The target was a type II toxin-antitoxin system VapC family toxin from bacteria.

Target sequence: MMLFDTCALLWVTLDPDSLTEEERNIALSDFEAGEAAVSSISFWEVGAKIKKNRIDIGMPLEEYIHKIHLFGGFEIIPVDEMIWMENIRLNWDHRDPADRTIVATAGLRGIPILTKDMTIRAYYPNQGWL

Starting nanobody (VHH) binder, numbered sequentially along the chain: EVQLQASGGGLVQPGGSLRLSCAASGITLSKYLTSWYRQAPGKQREVVATIFAVGFTAYQDSVEGRFTISRDMAKNTVYLQMNSLKPEDTAVYFCNAVRGARGGLDYWGQGTQVTVSS

Folding the sequences together gives this model.
């Protein structure tokens, strides 16, 4: 089981040319094994970035979420109070709530994160990509 | 100049089959999330099938097991194979291609009519 961060989700679904062949193969093997996961916070993060004009996914967010749901290859992990408490408890001075929620979710599940974000990788060494 | 050309619609009896085609020019479909949508008279347009750029497919529940989305990279074309057609599948079908995370591109084909009636 690997937890995709928000960028990894977007790259795999919308922009795979941003990944190397090896990175794509690792992500694809998780789908084939039924071991791909994403936090529901990633949908909030996509929506926030669209609203701030930082990204454009070429469709309304609700349509993107609907297509992800129809695909069914991700376990979508809701953010519950245990994840919020773990988020707060992280000894990490990085203040981004989405990144903290993703790390908290992965930590509680004991699973790697698929990410290229060096701030996450420095804090959470259990990585899905090398 | 980008163009998506949808074709293959027609009149068919319940239980019949059709294959829709969406030929692309000006873009390389392997870099795009592509979808078939449909719009019945008086209804909202809805997604029917999607193929993600990495090759995964997704289907609306009402068509899963009956419809198959596929692509042919040599012909730069996306297909919708529609089997076991029902009257409720009657609609105008549209193809769509989307690419983005840093700069969204959104292209639509012209519609092709599918009519399923006795």
């Amino acid at each position: 089981m690997m937890l995709f961060d928000t960028c990894a989700l977007l790259w795999v679904t919308l922009d795979p040319d941003s990944l190397t062949e090896e990175e794509r193969n690792i992500a694809l093997s998780d789908f084939e094994a039924g071991e791909a996961a994403v936090s529901s916070i990633s949908f909030w993060e996509v929506g926030a970035k669209i609203k701030k004009n930082r990204i454009d996914i070429g469709m309304p967010l609700e349509e993107y979420i609907h297509k992800i749901h129809l695909f069914g290859g991700f376990e979508i992990i809701p953010v519950d109070e245990m994840i919020w408490m773990e988020n707060i408890r992280l000894n990490w001075d990085h203040r981004d709530p989405a990144d903290r929620t993703i790390v908290a979710t992965a930590g509680l599940r004991g699973i790697p994160i698929l990410t290229k974000d060096m701030t996450i990788r420095a804090y959470y060494p259990n990585q899905g990509w090398l | 100049e980008v163009q998506l050309q949808a074709s293959g619609g027609g009149l068919v009896q319940p239980g019949g089959s059709l294959r829709l085609s969406c030929a692309a020019s000006g873009i390389t479909l392997s870099k795009y999330l592509t979808s078939w949508y449909r719009q019945a008279p008086g209804k909202q347009r809805e997604v029917v099938a999607t193929i993600f750029a990495v090759g995964f497919t997704a289907y609306q529940d009402s068509v899963e097991g009956r419809f198959t989305i596929s692509r042919d990279m040599a012909k730069n074309t996306v297909y919708l194979q529609m089997n076991s057609l029902k009257p409720e599948d009657t609609a105008v079908y549209f193809c769509n291609a989307v690419r983005g995370a840093r700069g969204g591109l959104d292209y639509w084909g012209q519609g092709t009519q599918v009519t399923v009636s006795s």

All structures, and all gains, losses and ties in binding, were computed rather than measured.

The first design carried V98→P in CDR3, where valine had packed against target G58 and M59. Against the starting sequence, the initial reference, it lost heavily on predicted affinity. No reliable binding mode emerged. Proline lacks an amide hydrogen and restricts the backbone, so it may have distorted the base of the loop.

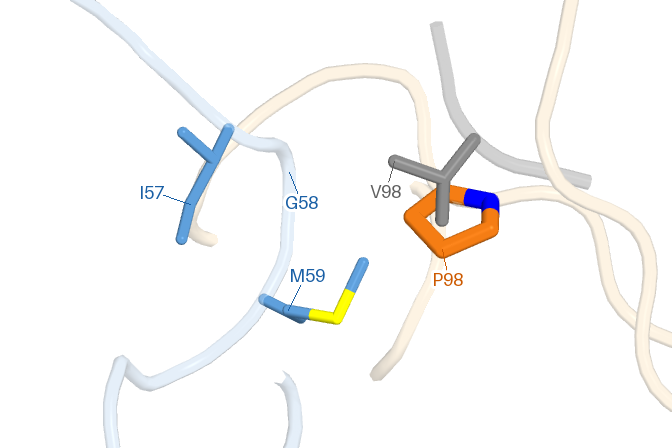
V98→P beside target I57, G58 and M59, with the old side chain gray, the new one orange and target residues blue. Only one of the repeated predictions is pictured each time, with dashes for its possible hydrogen bonds; a bond that most other predictions lack is treated as absent in the text.

G100→S replaced a CDR3 glycine that only grazed target L14, D15 and D56. The computed affinity roughly equalled that of the reference, which was retained. Serine packed against target L14 and I57 and formed a backbone hydrogen bond with L14, while binder A53 and V54 gained backbone bonds to target T13 and V12. A small side chain apparently fitted, but the added contacts brought no clear benefit.

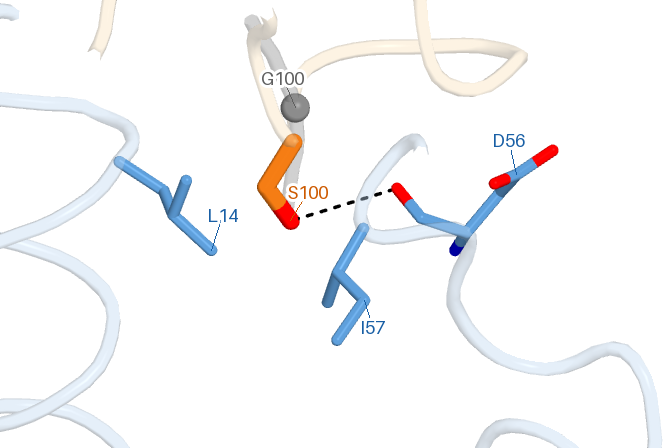
G100→S with target L14, D56 and I57.

F56→M altered a CDR2 residue resting on target L28, F31 and F71. The variant was predicted to bind better and became the reference. Methionine kept all three partners, and its flexible chain may have fitted this hydrophobic patch more comfortably than a rigid ring. The A53 and V54 backbone bonds appeared again, although they had also accompanied the preceding tie. Binder V47 and G104 lost contacts with target K67 and D56, respectively.

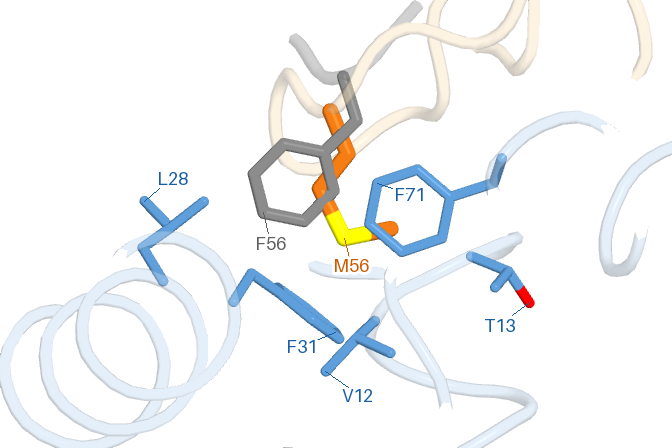
F56→M with target V12, T13, L28, F31 and F71.

F52→Y/G100→S changed a CDR2 phenylalanine packed against target T13, K67, I68 and F71, together with the lightly engaged CDR3 glycine. Against the reference, this design lost by a wide margin on modelled affinity. Tyrosine hydrogen-bonded to the backbone of target K67, but both it and binder M56 lost their packing on F71. Serine bonded to the backbone at target L14 and D56. Since G100→S alone had been neutral in the earlier background, the likelier cause was the tyrosine hydroxyl entering a largely nonpolar site.

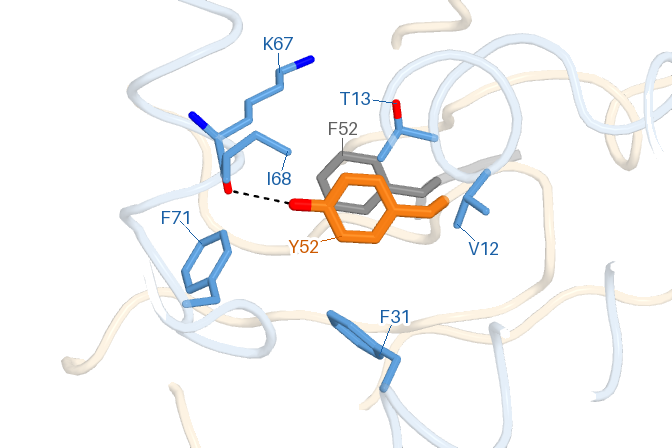
F52→Y with target V12, T13, F31, K67, I68 and F71.

V98→N replaced the valine that, in the current reference, leaned on target M59. The resulting affinity was predicted to trail that of the reference. Asparagine still touched M59 and added hydrogen bonds to the backbone of target I57 and G58. These may not have repaid the cost of stripping water from an amide. As with proline, losing valine's preference for an extended backbone could also have mattered.

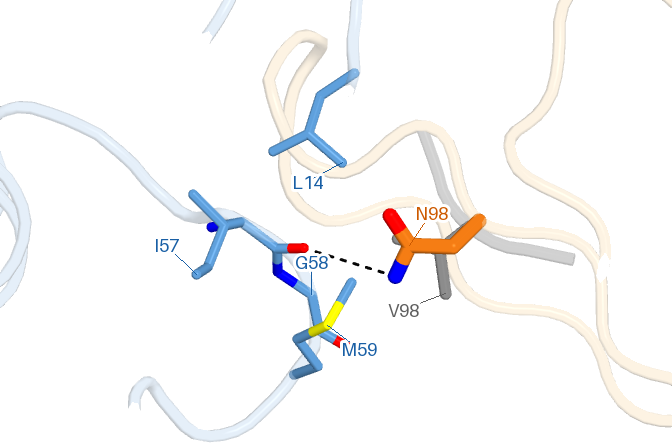
V98→N with target L14, I57, G58 and M59.

R99→S/G104→S changed two CDR3 residues: an arginine salt-bridged to target D17 and a glycine in faint contact with target D56 and G58. The variant was expected to bind worse than the reference. Binder S99 only brushed target L14, whereas S104 hydrogen-bonded to the backbone of target D56 and I57. Losing the charge pair plausibly outweighed these bonds, although the two changes were not separated.

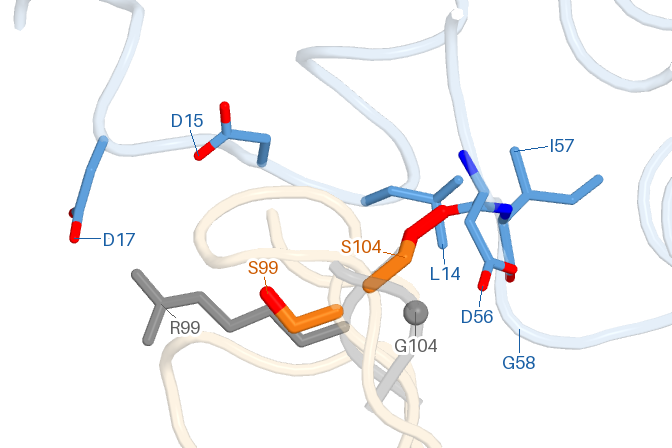
R99→S/G104→S with target L14, D15, D17, D56, I57 and G58.

S35→L/F52→L replaced the CDR1 serine that hydrogen-bonded to target K67 and the phenylalanine lying against target T13, K67, I68 and F71. On computed affinity, the design lost badly to the reference, and the complex could not be modelled with confidence. Leucine at 35 could not accept a hydrogen bond from lysine, and leucine at 52 offered less surface than the ring. Either could have been responsible.

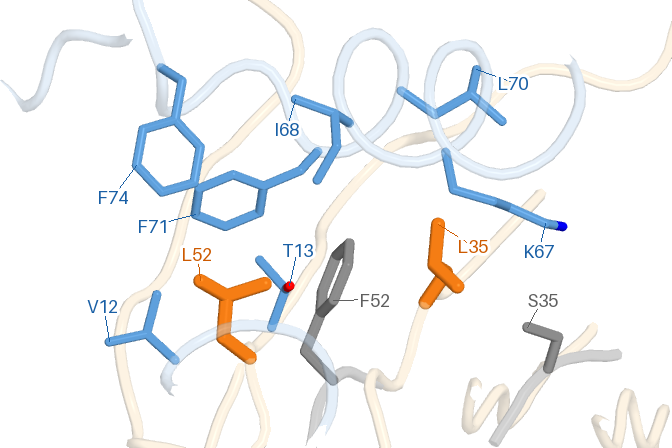
S35→L/F52→L with target V12, T13, K67, I68, L70, F71 and F74.

T50→S removed a methyl group from a CDR2 residue at the fringe of target K67. Its predicted affinity fell short of the reference's. Serine made the same marginal contact, but binder L33 no longer packed on K67, and binder A53 lost its contacts with target T13 and L14. The methyl may have helped to support the neighboring interface.

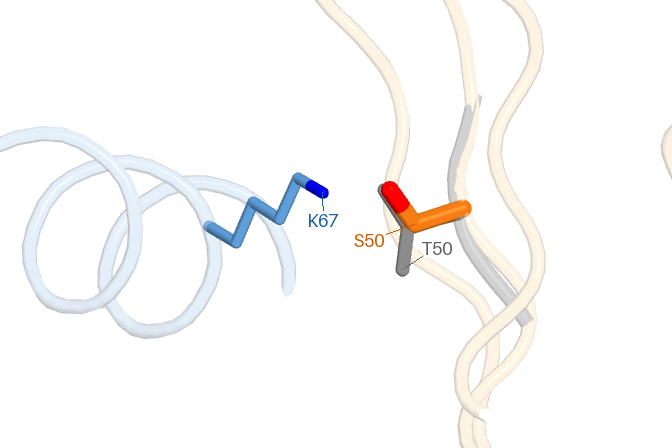
T50→S with target K67.

S35→W/N96→L changed the serine bonded to target K67 and a CDR3 asparagine lying just within reach of the same lysine. The variant was predicted to bind much worse, and no dependable pose was obtained. Two larger, nonpolar side chains probably crowded the lysine and deprived it of polar partners, though their separate effects were unknown.

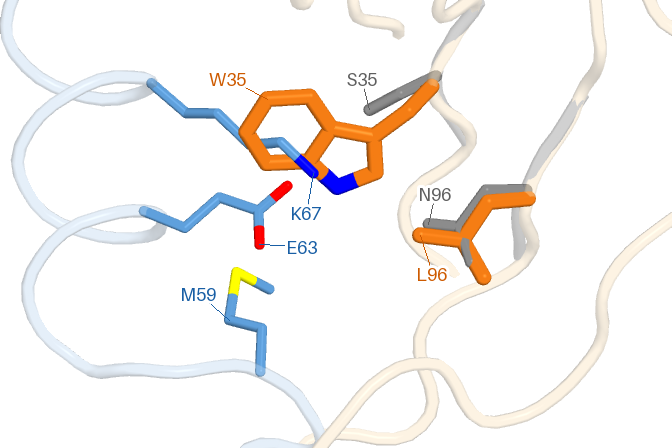
S35→W/N96→L, laid onto the earlier design's pose, with target M59, E63 and K67.

M56→Q/R102→S replaced the methionine on target L28, F31 and F71 and a CDR3 arginine with no persistent target contact. Against the reference, the design suffered a large loss of modelled affinity. Glutamine touched the same three residues, and serine also stayed clear of the target. A polar amide on a hydrophobic patch was a plausible cause, but removing a positive charge near an acidic target surface could have contributed.

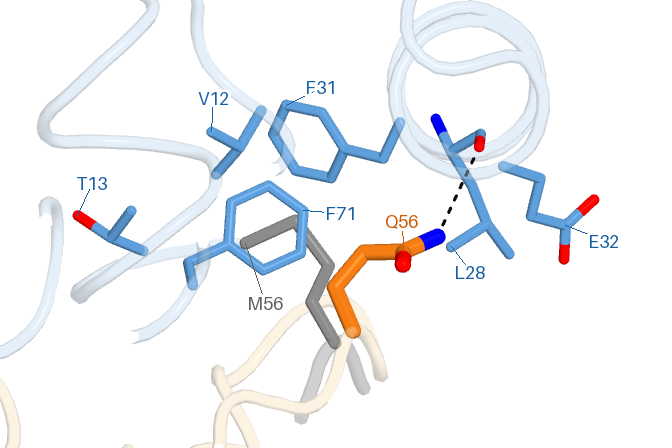
M56→Q with target V12, T13, L28, F31, E32 and F71.

T50→L/Y59→H changed two CDR2 residues that had only skimmed target K67 and L70, respectively. The computed affinity far exceeded that of the reference, and both changes were carried forward. Leucine packed against target K67 and L70, while histidine packed on target F71 and formed a backbone hydrogen bond with it. Binder framework residues Y37 and V47 gained packing on K67 and L70, and binder F52 exchanged K67 and F71 for target F74. Leucine may have filled an underpacked space, consistent with the result for the smaller serine, but its share could not be separated from that of histidine.

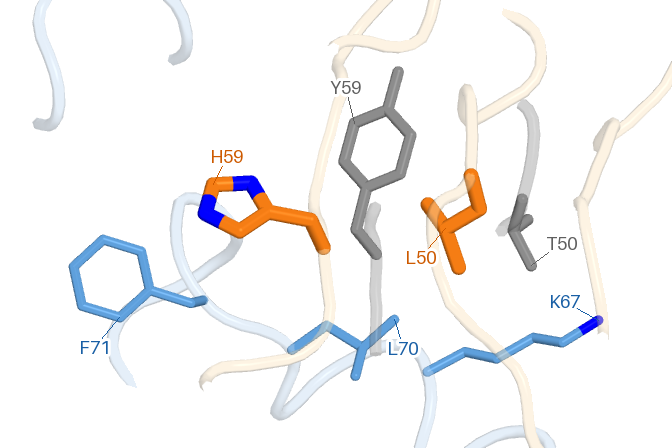
T50→L/Y59→H with target K67, L70 and F71.

V54→A/D106→N altered a CDR2 valine that packed on target V12, P16 and R24, with a backbone bond to V12, and a CDR3 aspartate barely reaching target G58. The variant was predicted to bind better and became the reference. Alanine kept only the V12 contacts, and asparagine hydrogen-bonded to the G58 backbone. Binder R99 gained a salt bridge to target D15, and binder F52 regained target K67. Removing a negative charge near the target's aspartates may have helped, as may a less bulky residue at 54; neither was tested alone.

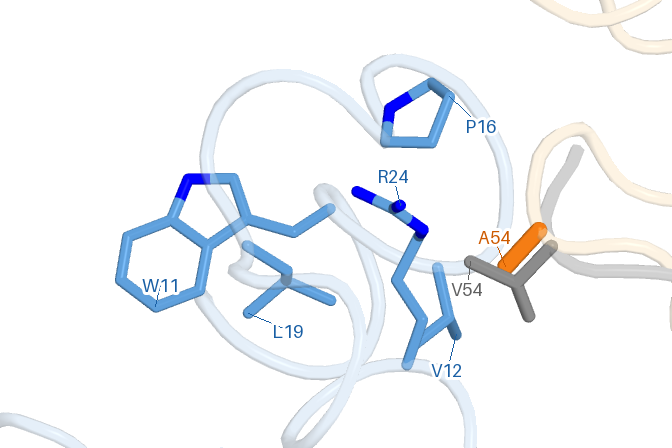
V54→A with target W11, V12, P16, L19 and R24.

L33→K/G55→Q replaced a CDR1 leucine packed on target L14 and a CDR2 glycine at the edge of target L28. Against the reference, the design lost heavily on expected affinity, and its placement on the target was uncertain. Lysine would have put a charge against a hydrophobic partner and near target K67, while glutamine may have strained a turn suited to glycine.

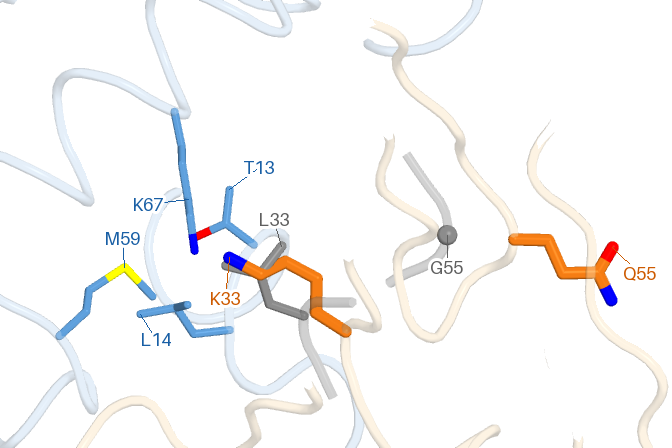
L33→K/G55→Q with target T13, L14, M59 and K67.

G100→R/G103→N changed two CDR3 glycines, the first backbone-bonded to target L14 and the second in slight contact with target D56. The predicted affinity trailed that of the reference. Arginine kept the bond, packed on target L10 and L14 and formed a salt bridge with D15. Asparagine added no firm contact, and binder H59 lost its packing on target F71. The local contacts did not explain the decline, though reduced loop flexibility was one possibility.

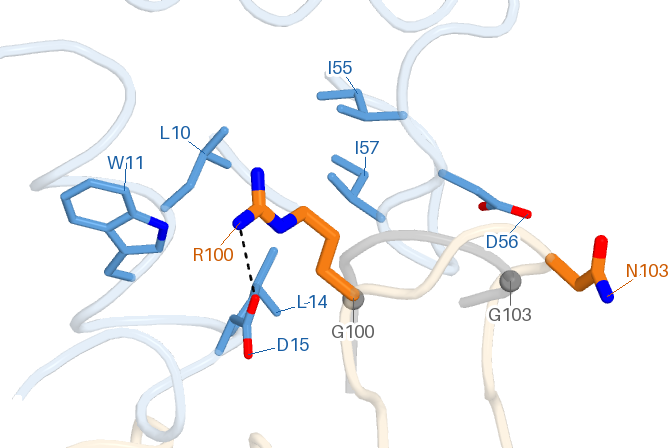
G100→R/G103→N with target L10, W11, L14, D15, I55, D56 and I57.

T57→E replaced a CDR2 threonine that lightly touched target F31 and G72. The variant was computed to bind worse than the reference. Glutamate found no lasting partner, and binder H59 lost its backbone bond to target F71, suggesting that the change had disturbed the adjoining strand.

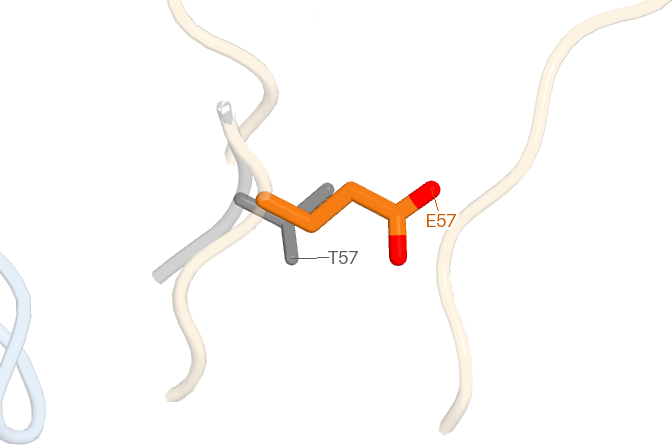
T57→E, with no target residue close enough to be drawn.

The best design overall combined T50→L/V54→A/F56→M/Y59→H/D106→N. It had a confidently modelled interface and was predicted to bind far better than the starting nanobody.

Final sequence: EVQLQASGGGLVQPGGSLRLSCAASGITLSKYLTSWYRQAPGKQREVVALIFAAGMTAHQDSVEGRFTISRDMAKNTVYLQMNSLKPEDTAVYFCNAVRGARGGLNYWGQGTQVTVSS

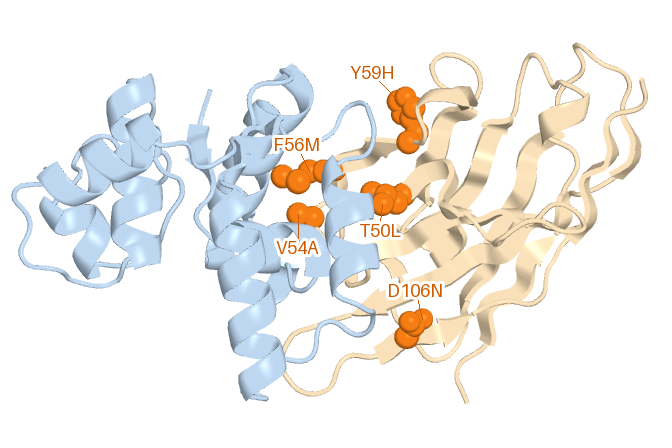
The final complex, with the target pale blue, the binder pale orange and side chains that differ from the start as orange spheres.

The predictions favored a hydrophobic CDR2 face against the target's helices. In the final model, binder L50 covered target K67 and L70, binder F52 lay against T13, K67, I68 and F74, and binder M56 reached F4, V12, A27, L28 and F31. Binder H59 engaged target F71, while the alanines at 53 and 54 made backbone bonds around target V12 and T13. Binder L33 and V98 supplied further nonpolar contacts to target L14 and M59, respectively.

The favored designs also matched the target's charges. Small, polar S35 and framework Y37 of the binder hydrogen-bonded to target K67, with Y37 also reaching E63. Binder K31 and R99 paired with the acidic patch at target D15 and D17, and neutral N106 bonded to the backbone of target G58.

The predictions argued against proline or asparagine at binder position 98, serine at 50 and glutamate at 57. Paired changes also cautioned, less conclusively, against bulk at 35, polar groups at 33, 52 and 56, and loss of the arginine at 99. Extra hydrogen bonds or salt bridges did not by themselves raise predicted affinity; the favored designs preserved nonpolar packing and the existing charge pairs.